Designing a minibinder for cytochrome c

The target is cytochrome c from Alcaligenaceae.

Target sequence: MRKFGTLALAGALLAGLSLPGHAQFRDPQAAVKYRASTMVLLGAHFGRLAPVARKEAPFEQAAVQANVDVVKMLADLPWAAYAPGYEGGEARGDVWTNRDGFRKATEGFQAAVRQLDDAAQAGDFDAFRVAFGKVGQSCKACHDAFRVKK

Starting binder: MDLDLENMSPEEMRELFKEMKKEIDDEEKREVLDEFIEAVDEGDFDYLQYYTMYYYYLLFEYSELRR

All structures here are modelled, so read every effect on binding as a prediction rather than a measurement.

1. Is I24F/M53P/Y54F bad news for predicted binding? The binder's Ile24 has no lasting target contact. On its third helix, Met53 nestles among the target's Leu42, Phe46, Phe109 and Cys139, and Tyr54 lies against the target's Gln137 and Lys140. Prediction: yes, binding suffers badly, and no reliable complex emerges. Proline is the leading suspect, since it disrupts helices and cannot fill methionine's hydrophobic space. The starting binder remains the working design.

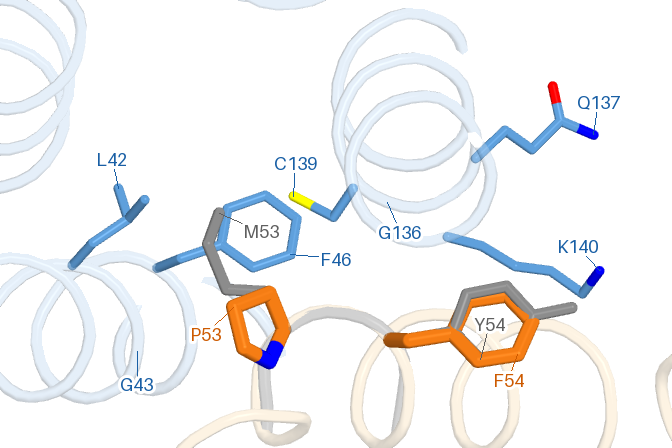
M53P and Y54F near the target's Leu42, Phe46, Cys139 and Lys140, with old side chains gray, new ones orange and target residues blue. These views use one predicted model apiece and draw its polar contacts as dashes; a bond that most other predictions lack is treated as absent in the text.

2. Is the F60Y/E64A variant predicted to bind more tightly than the working design? On the same helix, Phe60 rests against the target's Ala53, Arg129, Phe132 and Gly133, while Glu64 forms a salt bridge with that arginine. Prediction: no, binding is weaker. Tyr60 loses the target's Gly133, and Ala64 makes no lasting contact. The missing charge pair, a hydroxyl in a largely nonpolar site, or both could be responsible.

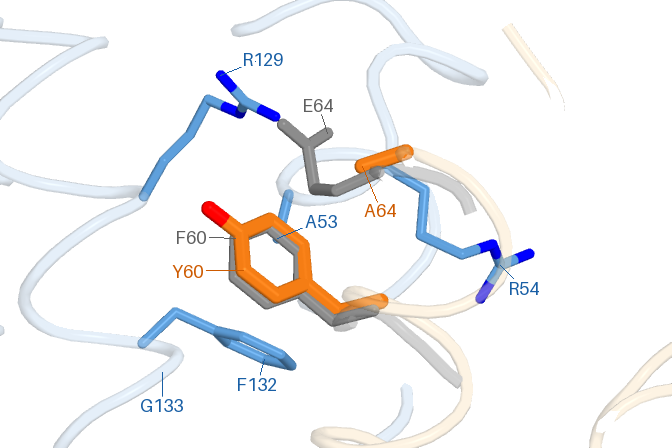
F60Y and E64A beside the target's Ala53, Arg129, Phe132 and Gly133.

3. Is Q49R/L59I/F60E expected to make the binder bind better? Its Gln49 touches the target's Val40, its Leu59 touches the target's Arg54, and its Phe60 occupies the site just described. Prediction: no, it binds far worse, with no dependable placement. Putting a charge where a ring met the target's Ala53 and Phe132 is plausibly costly, though the other mutations may contribute.

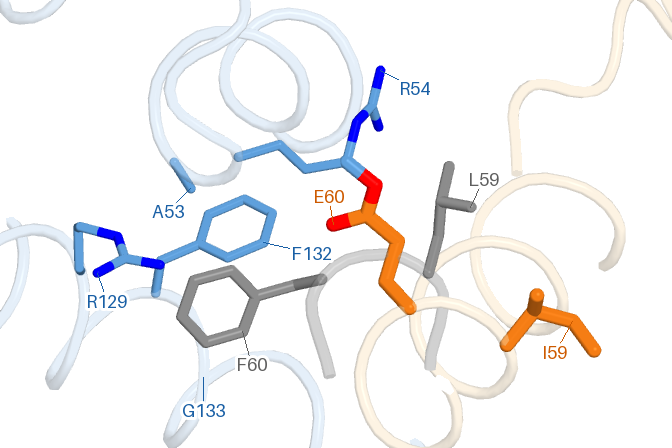
F60E and L59I near the target's Ala53, Arg54, Arg129 and Phe132.

4. Could F60W/E64N boost computed affinity? These mutations replace the binder's ring beside the target's Phe132 and its acid paired with the target's Arg129. Prediction: no, they likely reduce it. Trp60 keeps much of the old packing but loses the arginine, to which Asn64 now hydrogen-bonds. A neutral partner may be a poor substitute for a charged one, or the larger ring may fit less well.

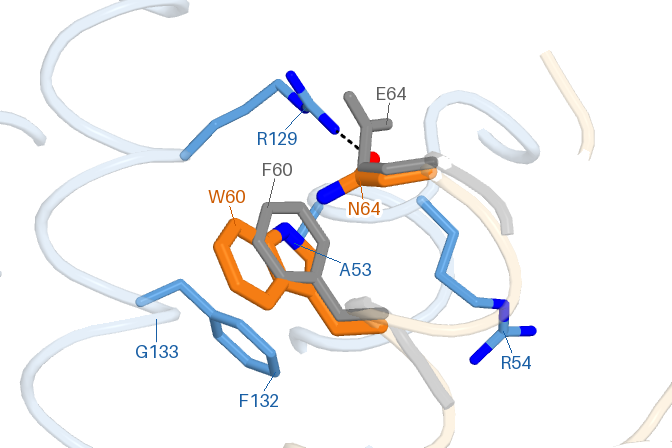
F60W and E64N beside the target's Ala53, Arg129, Phe132 and Gly133.

5. Assume Y57F/S63D is introduced: is binding predicted to drop? The binder's Tyr57 lies over the target's Gly133, Gly136 and Gln137, hydrogen-bonding to the glutamine, and its Ser63 touches the target's Arg54. Prediction: yes, it drops sharply, and the model cannot place the binder with confidence. The contacts do not explain so large a loss: phenylalanine keeps the ring, and aspartate could in principle suit an arginine.

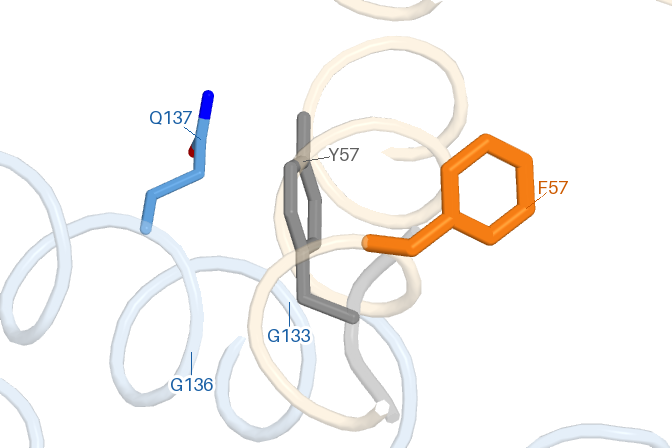
Y57F, laid onto the earlier design's pose, with the target's Gly133, Gly136 and Gln137.

6. Is D44Q/Y50Q/Y56S bad news for modelled binding? The binder's loop residue Asp44 pairs with the target's Lys150. On the third helix, Tyr50 meets the target's Ala36, Met39, Glu90 and Arg147, and Tyr56 covers the target's Phe46, Gly47 and Ala50. Prediction: no, it is roughly neutral. Gln44 lets go, Gln50 keeps only the target's Ala36, and Ser56 only its Phe46. The old side chains seem dispensable, although a new contact between the binder's Val32 and the target's His143 may compensate. The variant is not carried forward.

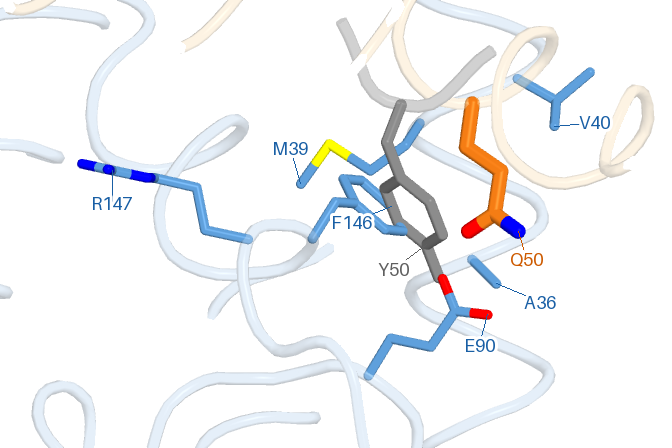
Y50Q with the target's Ala36, Met39, Glu90 and Arg147.

7. Is the L3F/T52A variant expected to bind more tightly than the working design? Leu3, in the binder's opening loop, only grazes the target's Arg54, and Thr52, on the third helix, faces the target's Gly43. Prediction: yes, its modelled binding is tighter. Phe3 settles against the arginine and Ala52 stays on the glycine. An aromatic ring suits arginine's flat charged group, and a small, helix-favoring alanine suits a close approach to backbone, so either may help. The gain comes despite the binder's Tyr57 losing its hydrogen bond to the target's Gln137. This becomes the working design.

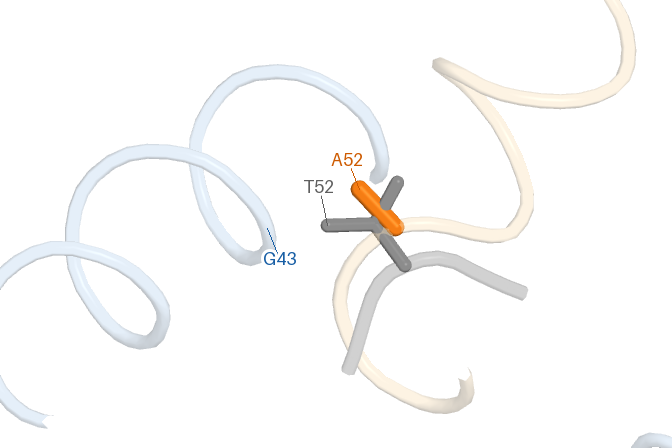
T52A facing the target's Gly43.

8. Does E28W/D44E/Y51D improve predicted binding? Glu28, on the binder's second helix, pairs with the target's Lys140 and sits near its Asp144. The binder's Asp44 pairs with the target's Lys150, and its Tyr51 leans on the target's His143 and Arg147. Prediction: no, binding is much worse, with no trustworthy arrangement. D44E preserves the charge, so the bulky tryptophan or the missing tyrosine ring is the likelier cause.

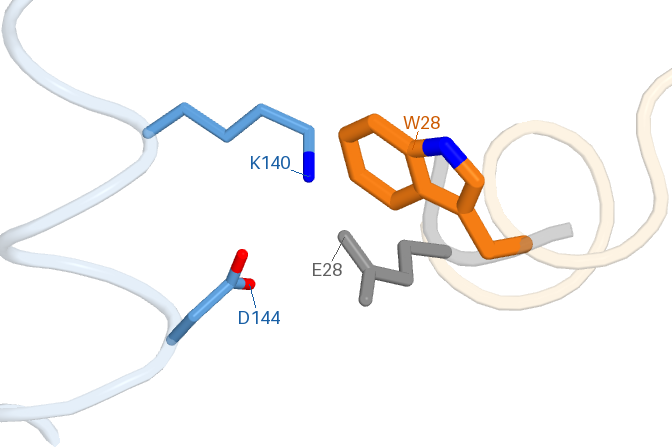
E28W, laid onto the earlier design's pose, with the target's Lys140 and Asp144.

9. Could E35Q/A39M/Y57F boost modelled affinity? On the binder's second helix, Glu35 lies against the target's Lys149 and Lys150, and Ala39 brushes the latter. The binder's Tyr57 covers the target's Gly133, Gly136 and Gln137. Prediction: no, it likely reduces affinity greatly, and no credible complex forms. Removing an acid beside lysines may hurt. Y57F recurs from variant 5, but the working design already lacks that tyrosine's hydrogen bond, so losing it cannot be the explanation.

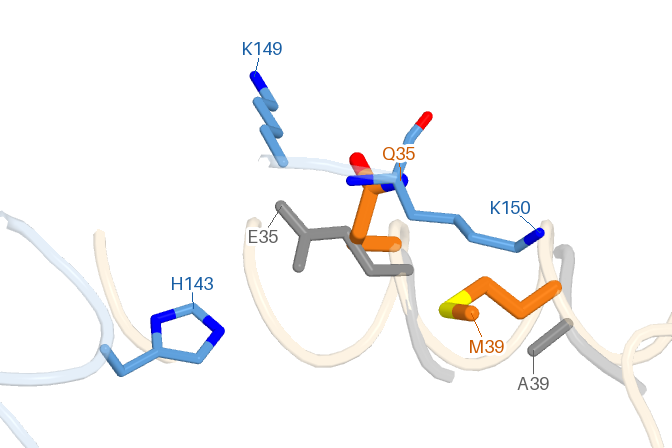
E35Q and A39M, laid onto the earlier design's pose, near the target's His143, Lys149 and Lys150.

10. Assume E6D/Y54D is introduced: is binding expected to drop? The binder's Glu6 sits in a loop without lasting target contact, while its Tyr54 now rests on the target's Cys139 and Lys140. Prediction: yes, it drops steeply. Asp6 stays clear, and Asp54 pairs with the target's Lys140 but lies near its like-charged Asp144. The binder shifts. Its Tyr50 gains hydrogen bonds, while its Glu28 and Glu42 lose their salt bridges to the target's Lys140 and Lys150. In this setting, the new charge pair seems not to repay the rearrangement.

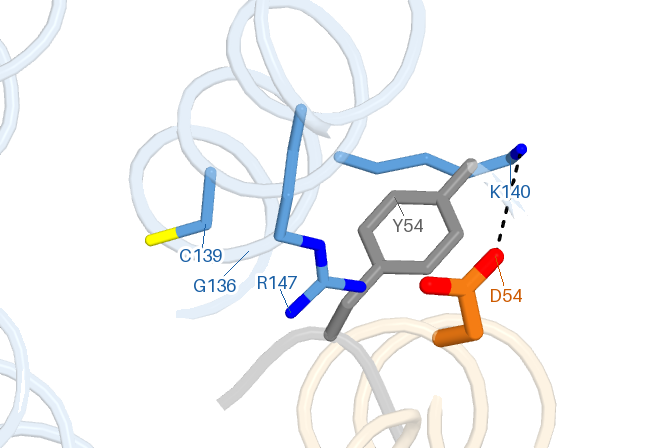
Y54D with the target's Gly136, Cys139, Lys140 and Arg147.

11. Is F60W/E64M bad news for computed binding? The binder's Phe60 touches the target's Ala53, Phe132 and Gly133, and its Glu64 pairs with the target's Arg129. Prediction: yes, binding suffers heavily. Trp60 keeps the same neighbors, but Met64 scarcely reaches the arginine. Variants 2 and 4 also lose this salt bridge, which suggests it matters, though each changes the binder's position 60 too.

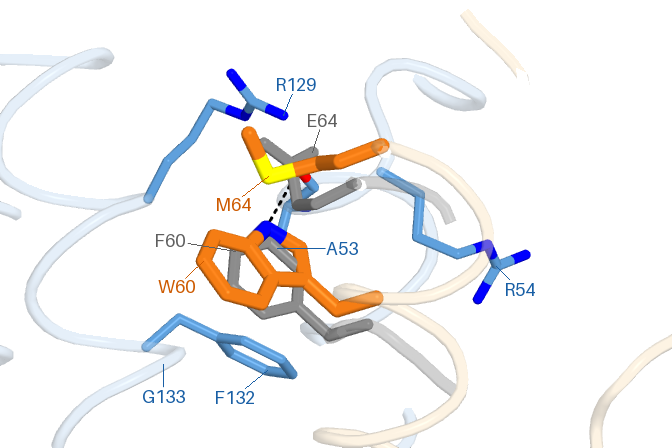
F60W and E64M beside the target's Ala53, Arg129, Phe132 and Gly133.

12. Is the Y56Q/L59F variant predicted to bind more tightly than the working design? The binder's Tyr56 covers the target's Phe46, Gly47 and Ala50, and its Leu59 meets the target's Arg54. Prediction: no, binding is far weaker, and the docking is unresolved. Variant 6 tolerates serine at binder position 56, so losing that ring is an incomplete explanation. Phe59 might crowd the arginine, which the binder's Phe3 already touches.

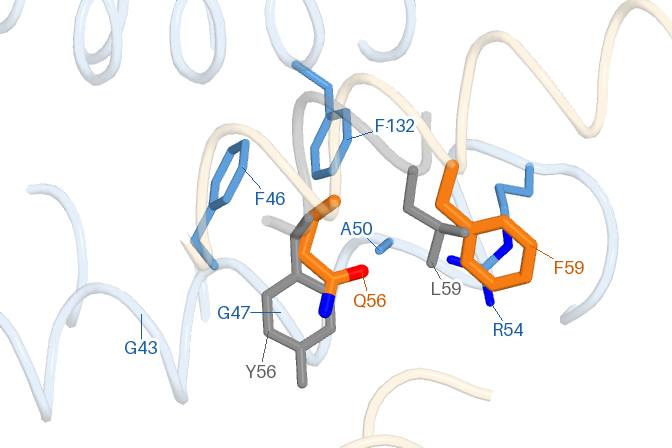
Y56Q and L59F near the target's Phe46, Gly47, Ala50 and Arg54.

13. Is E31D/E42P/E64A expected to make the binder bind better? Its Glu31 grazes the target's Lys149, while its Glu42 and Glu64 form salt bridges with the target's Lys150 and Arg129, respectively. Prediction: no, it binds far worse and finds no convincing position. Acids are removed at both ends of the interface, and proline may also distort the end of the second helix.

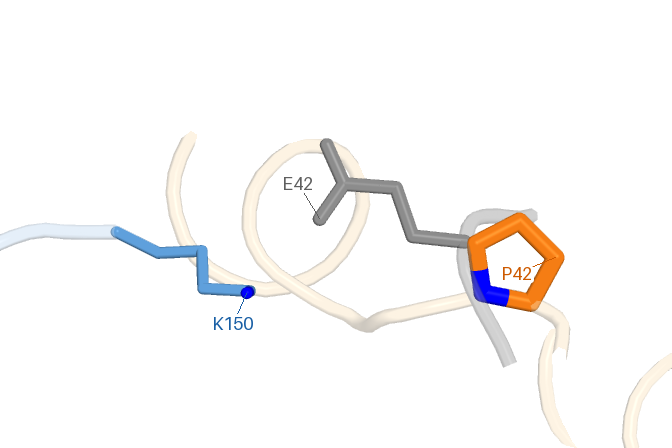
E42P, laid onto the earlier design's pose, with the target's Lys150.

14. Could K29Q/M53Y/Y54E boost predicted affinity? The binder's Lys29 has no lasting target contact. Its Met53 reaches the target's Leu42, Phe46, Phe109 and Cys139, and its Tyr54 touches the target's Cys139 and Lys140. Prediction: no, it likely lowers affinity a great deal. Gln29 stays clear, Tyr53 lies against the target's Gly43, Cys139 and His143, and Glu54 sits near the target's Asp144. A rigid ring probably cannot follow methionine into the hydrophobic patch, and the glutamate meets a like charge without gaining a partner.

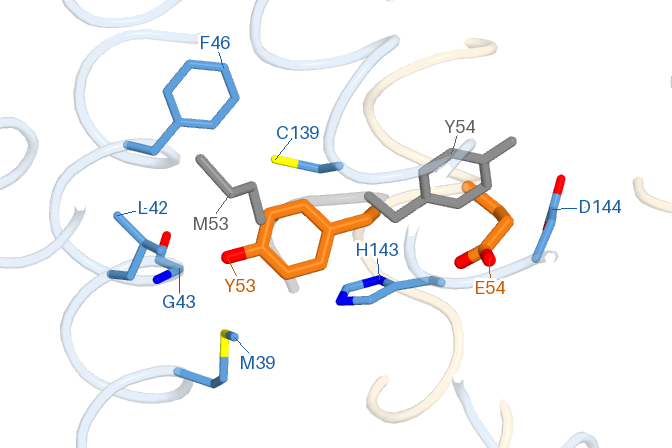
M53Y and Y54E near the target's Leu42, Phe46, Cys139, His143 and Asp144.

15. Assume Y50N/Y57N/S63Q is introduced: is binding predicted to drop? The binder's Tyr50 touches the target's Ala36, Met39 and Arg147, its Tyr57 spans the target's Gly133, Gly136 and Gln137, and its Ser63 meets the target's Arg54. Prediction: yes, it falls a long way, leaving no well-defined complex. Asparagine covers less surface than tyrosine and favors helices less. Variant 6 tolerates an amide at binder position 50, which casts more suspicion on the other mutations.

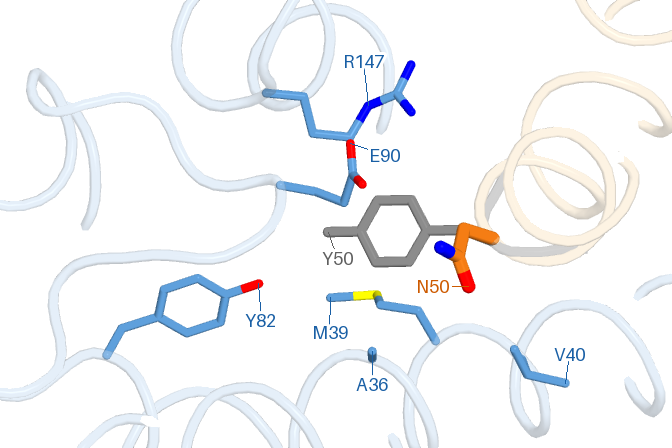
Y50N, laid onto the earlier design's pose, with the target's Ala36, Met39, Glu90 and Arg147.

16. Is E38R/Y51E/Y56W bad news for modelled binding? The binder's Glu38 brushes the target's Lys150, its Tyr51 leans on the target's His143 and Arg147, and its Tyr56 covers the target's Phe46, Gly47 and Ala50. Prediction: yes, binding suffers severely, with no reliable fit. Arginine may repel the lysine, and tryptophan may be too bulky. As in variant 8, an acid also replaces the ring at binder position 51.

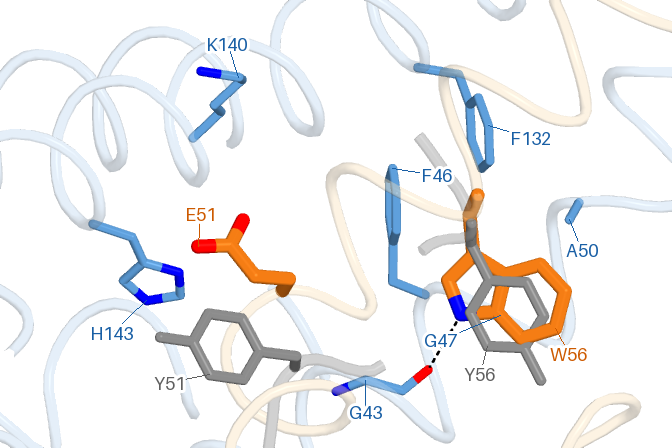
Y56W and Y51E near the target's Phe46, Gly47, Ala50 and His143.

17. Is the V32T/Q49Y variant expected to bind more tightly than the working design? Val32, on the binder's second helix, touches the target's His143, and Gln49, on the third, skims the target's Val40. Prediction: no, binding is much weaker. Neither new side chain holds a contact, the binder shifts, and its Glu28 loses the target's Lys140. The contacts do not show which mutation drives the move.

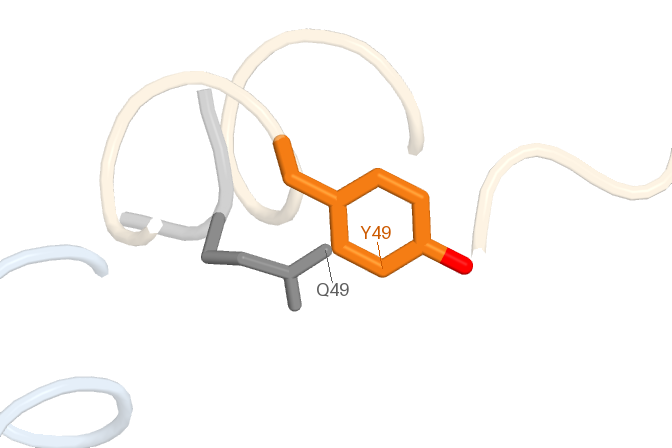
Q49Y, with the old binder laid onto the new pose and no target residue close enough to draw.

18. Does K29D/V32T/Y54D improve predicted binding? The binder's Lys29 has no lasting target contact, its Val32 touches the target's His143, and its Tyr54 rests on the target's Cys139 and Lys140. Prediction: yes, binding goes up. Asp29 forms a salt bridge with the target's Lys140, despite the nearby Asp144. Thr32 hydrogen-bonds to that lysine, and Asp54 lies against it while hydrogen-bonding to the target's His143. The binder's Glu28 switches to the target's Lys149, and its Glu35 pairs with the target's Arg147. Y54D and V32T each appear above in a variant predicted to be much weaker, so the benefit probably comes from the combination, a polar network around the lysine. This becomes the working design.

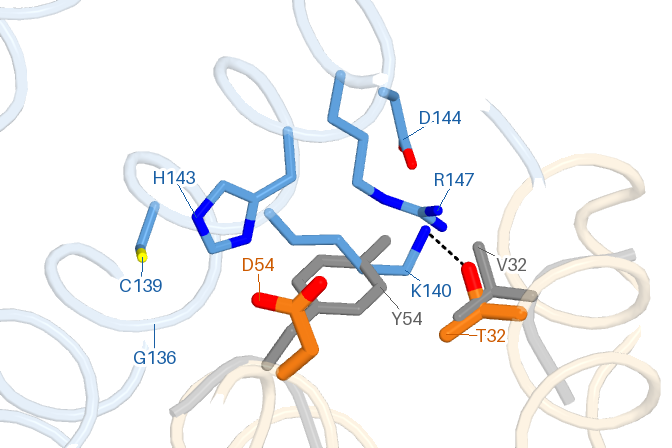
Y54D and V32T with the target's Cys139, Lys140, His143, Asp144 and Arg147.

The best design overall carries L3F/K29D/V32T/T52A/Y54D. It is predicted to bind far better than the starting binder, through a confidently modelled interface.

Final binder: MDFDLENMSPEEMRELFKEMKKEIDDEEDRETLDEFIEAVDEGDFDYLQYYAMDYYYLLFEYSELRR

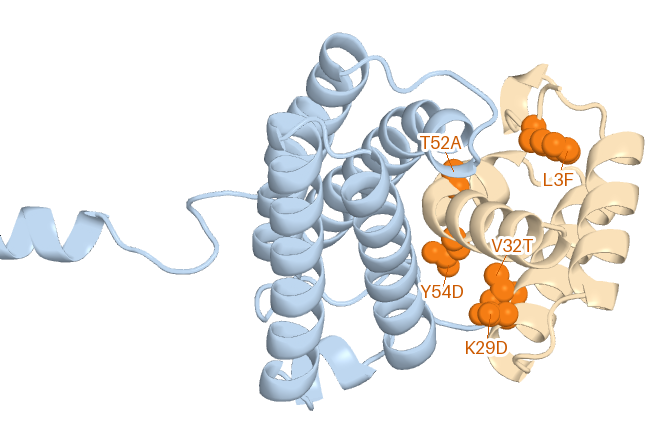
The final complex, with the target pale blue, the binder pale orange and side chains that differ from the start as orange spheres.

What does this target want? Mutations come in groups, so single-position preferences are inferences. The predictions favor a helix carrying flexible, nonpolar Met53 against the target's Leu42, Phe46 and Cys139, and small Ala52 against its Gly43. They favor keeping the binder's aromatic Tyr51, Tyr57 and Phe60, which cover the target's His143, Gly136 and Phe132, respectively. Beside the target's Arg54, they favor the binder's Phe3 and Leu59.

Around this core, the predictions favor acids facing the target's basic residues: the binder's Glu64 at Arg129, Glu35 at Arg147, Glu28 and Glu31 at Lys149, and Glu42 at Lys150. The target's Lys140 and His143 appear best served by the binder's Asp29, Thr32 and Asp54 together. The binder's positions 44, 50 and 56 tolerate some change.

The predictions argue against prolines in the binder's helices, a ring at its position 53, acids at 51 or 60, and giving up the charge at 64. They also discourage an acid at binder position 54 without its supporting polar neighbors.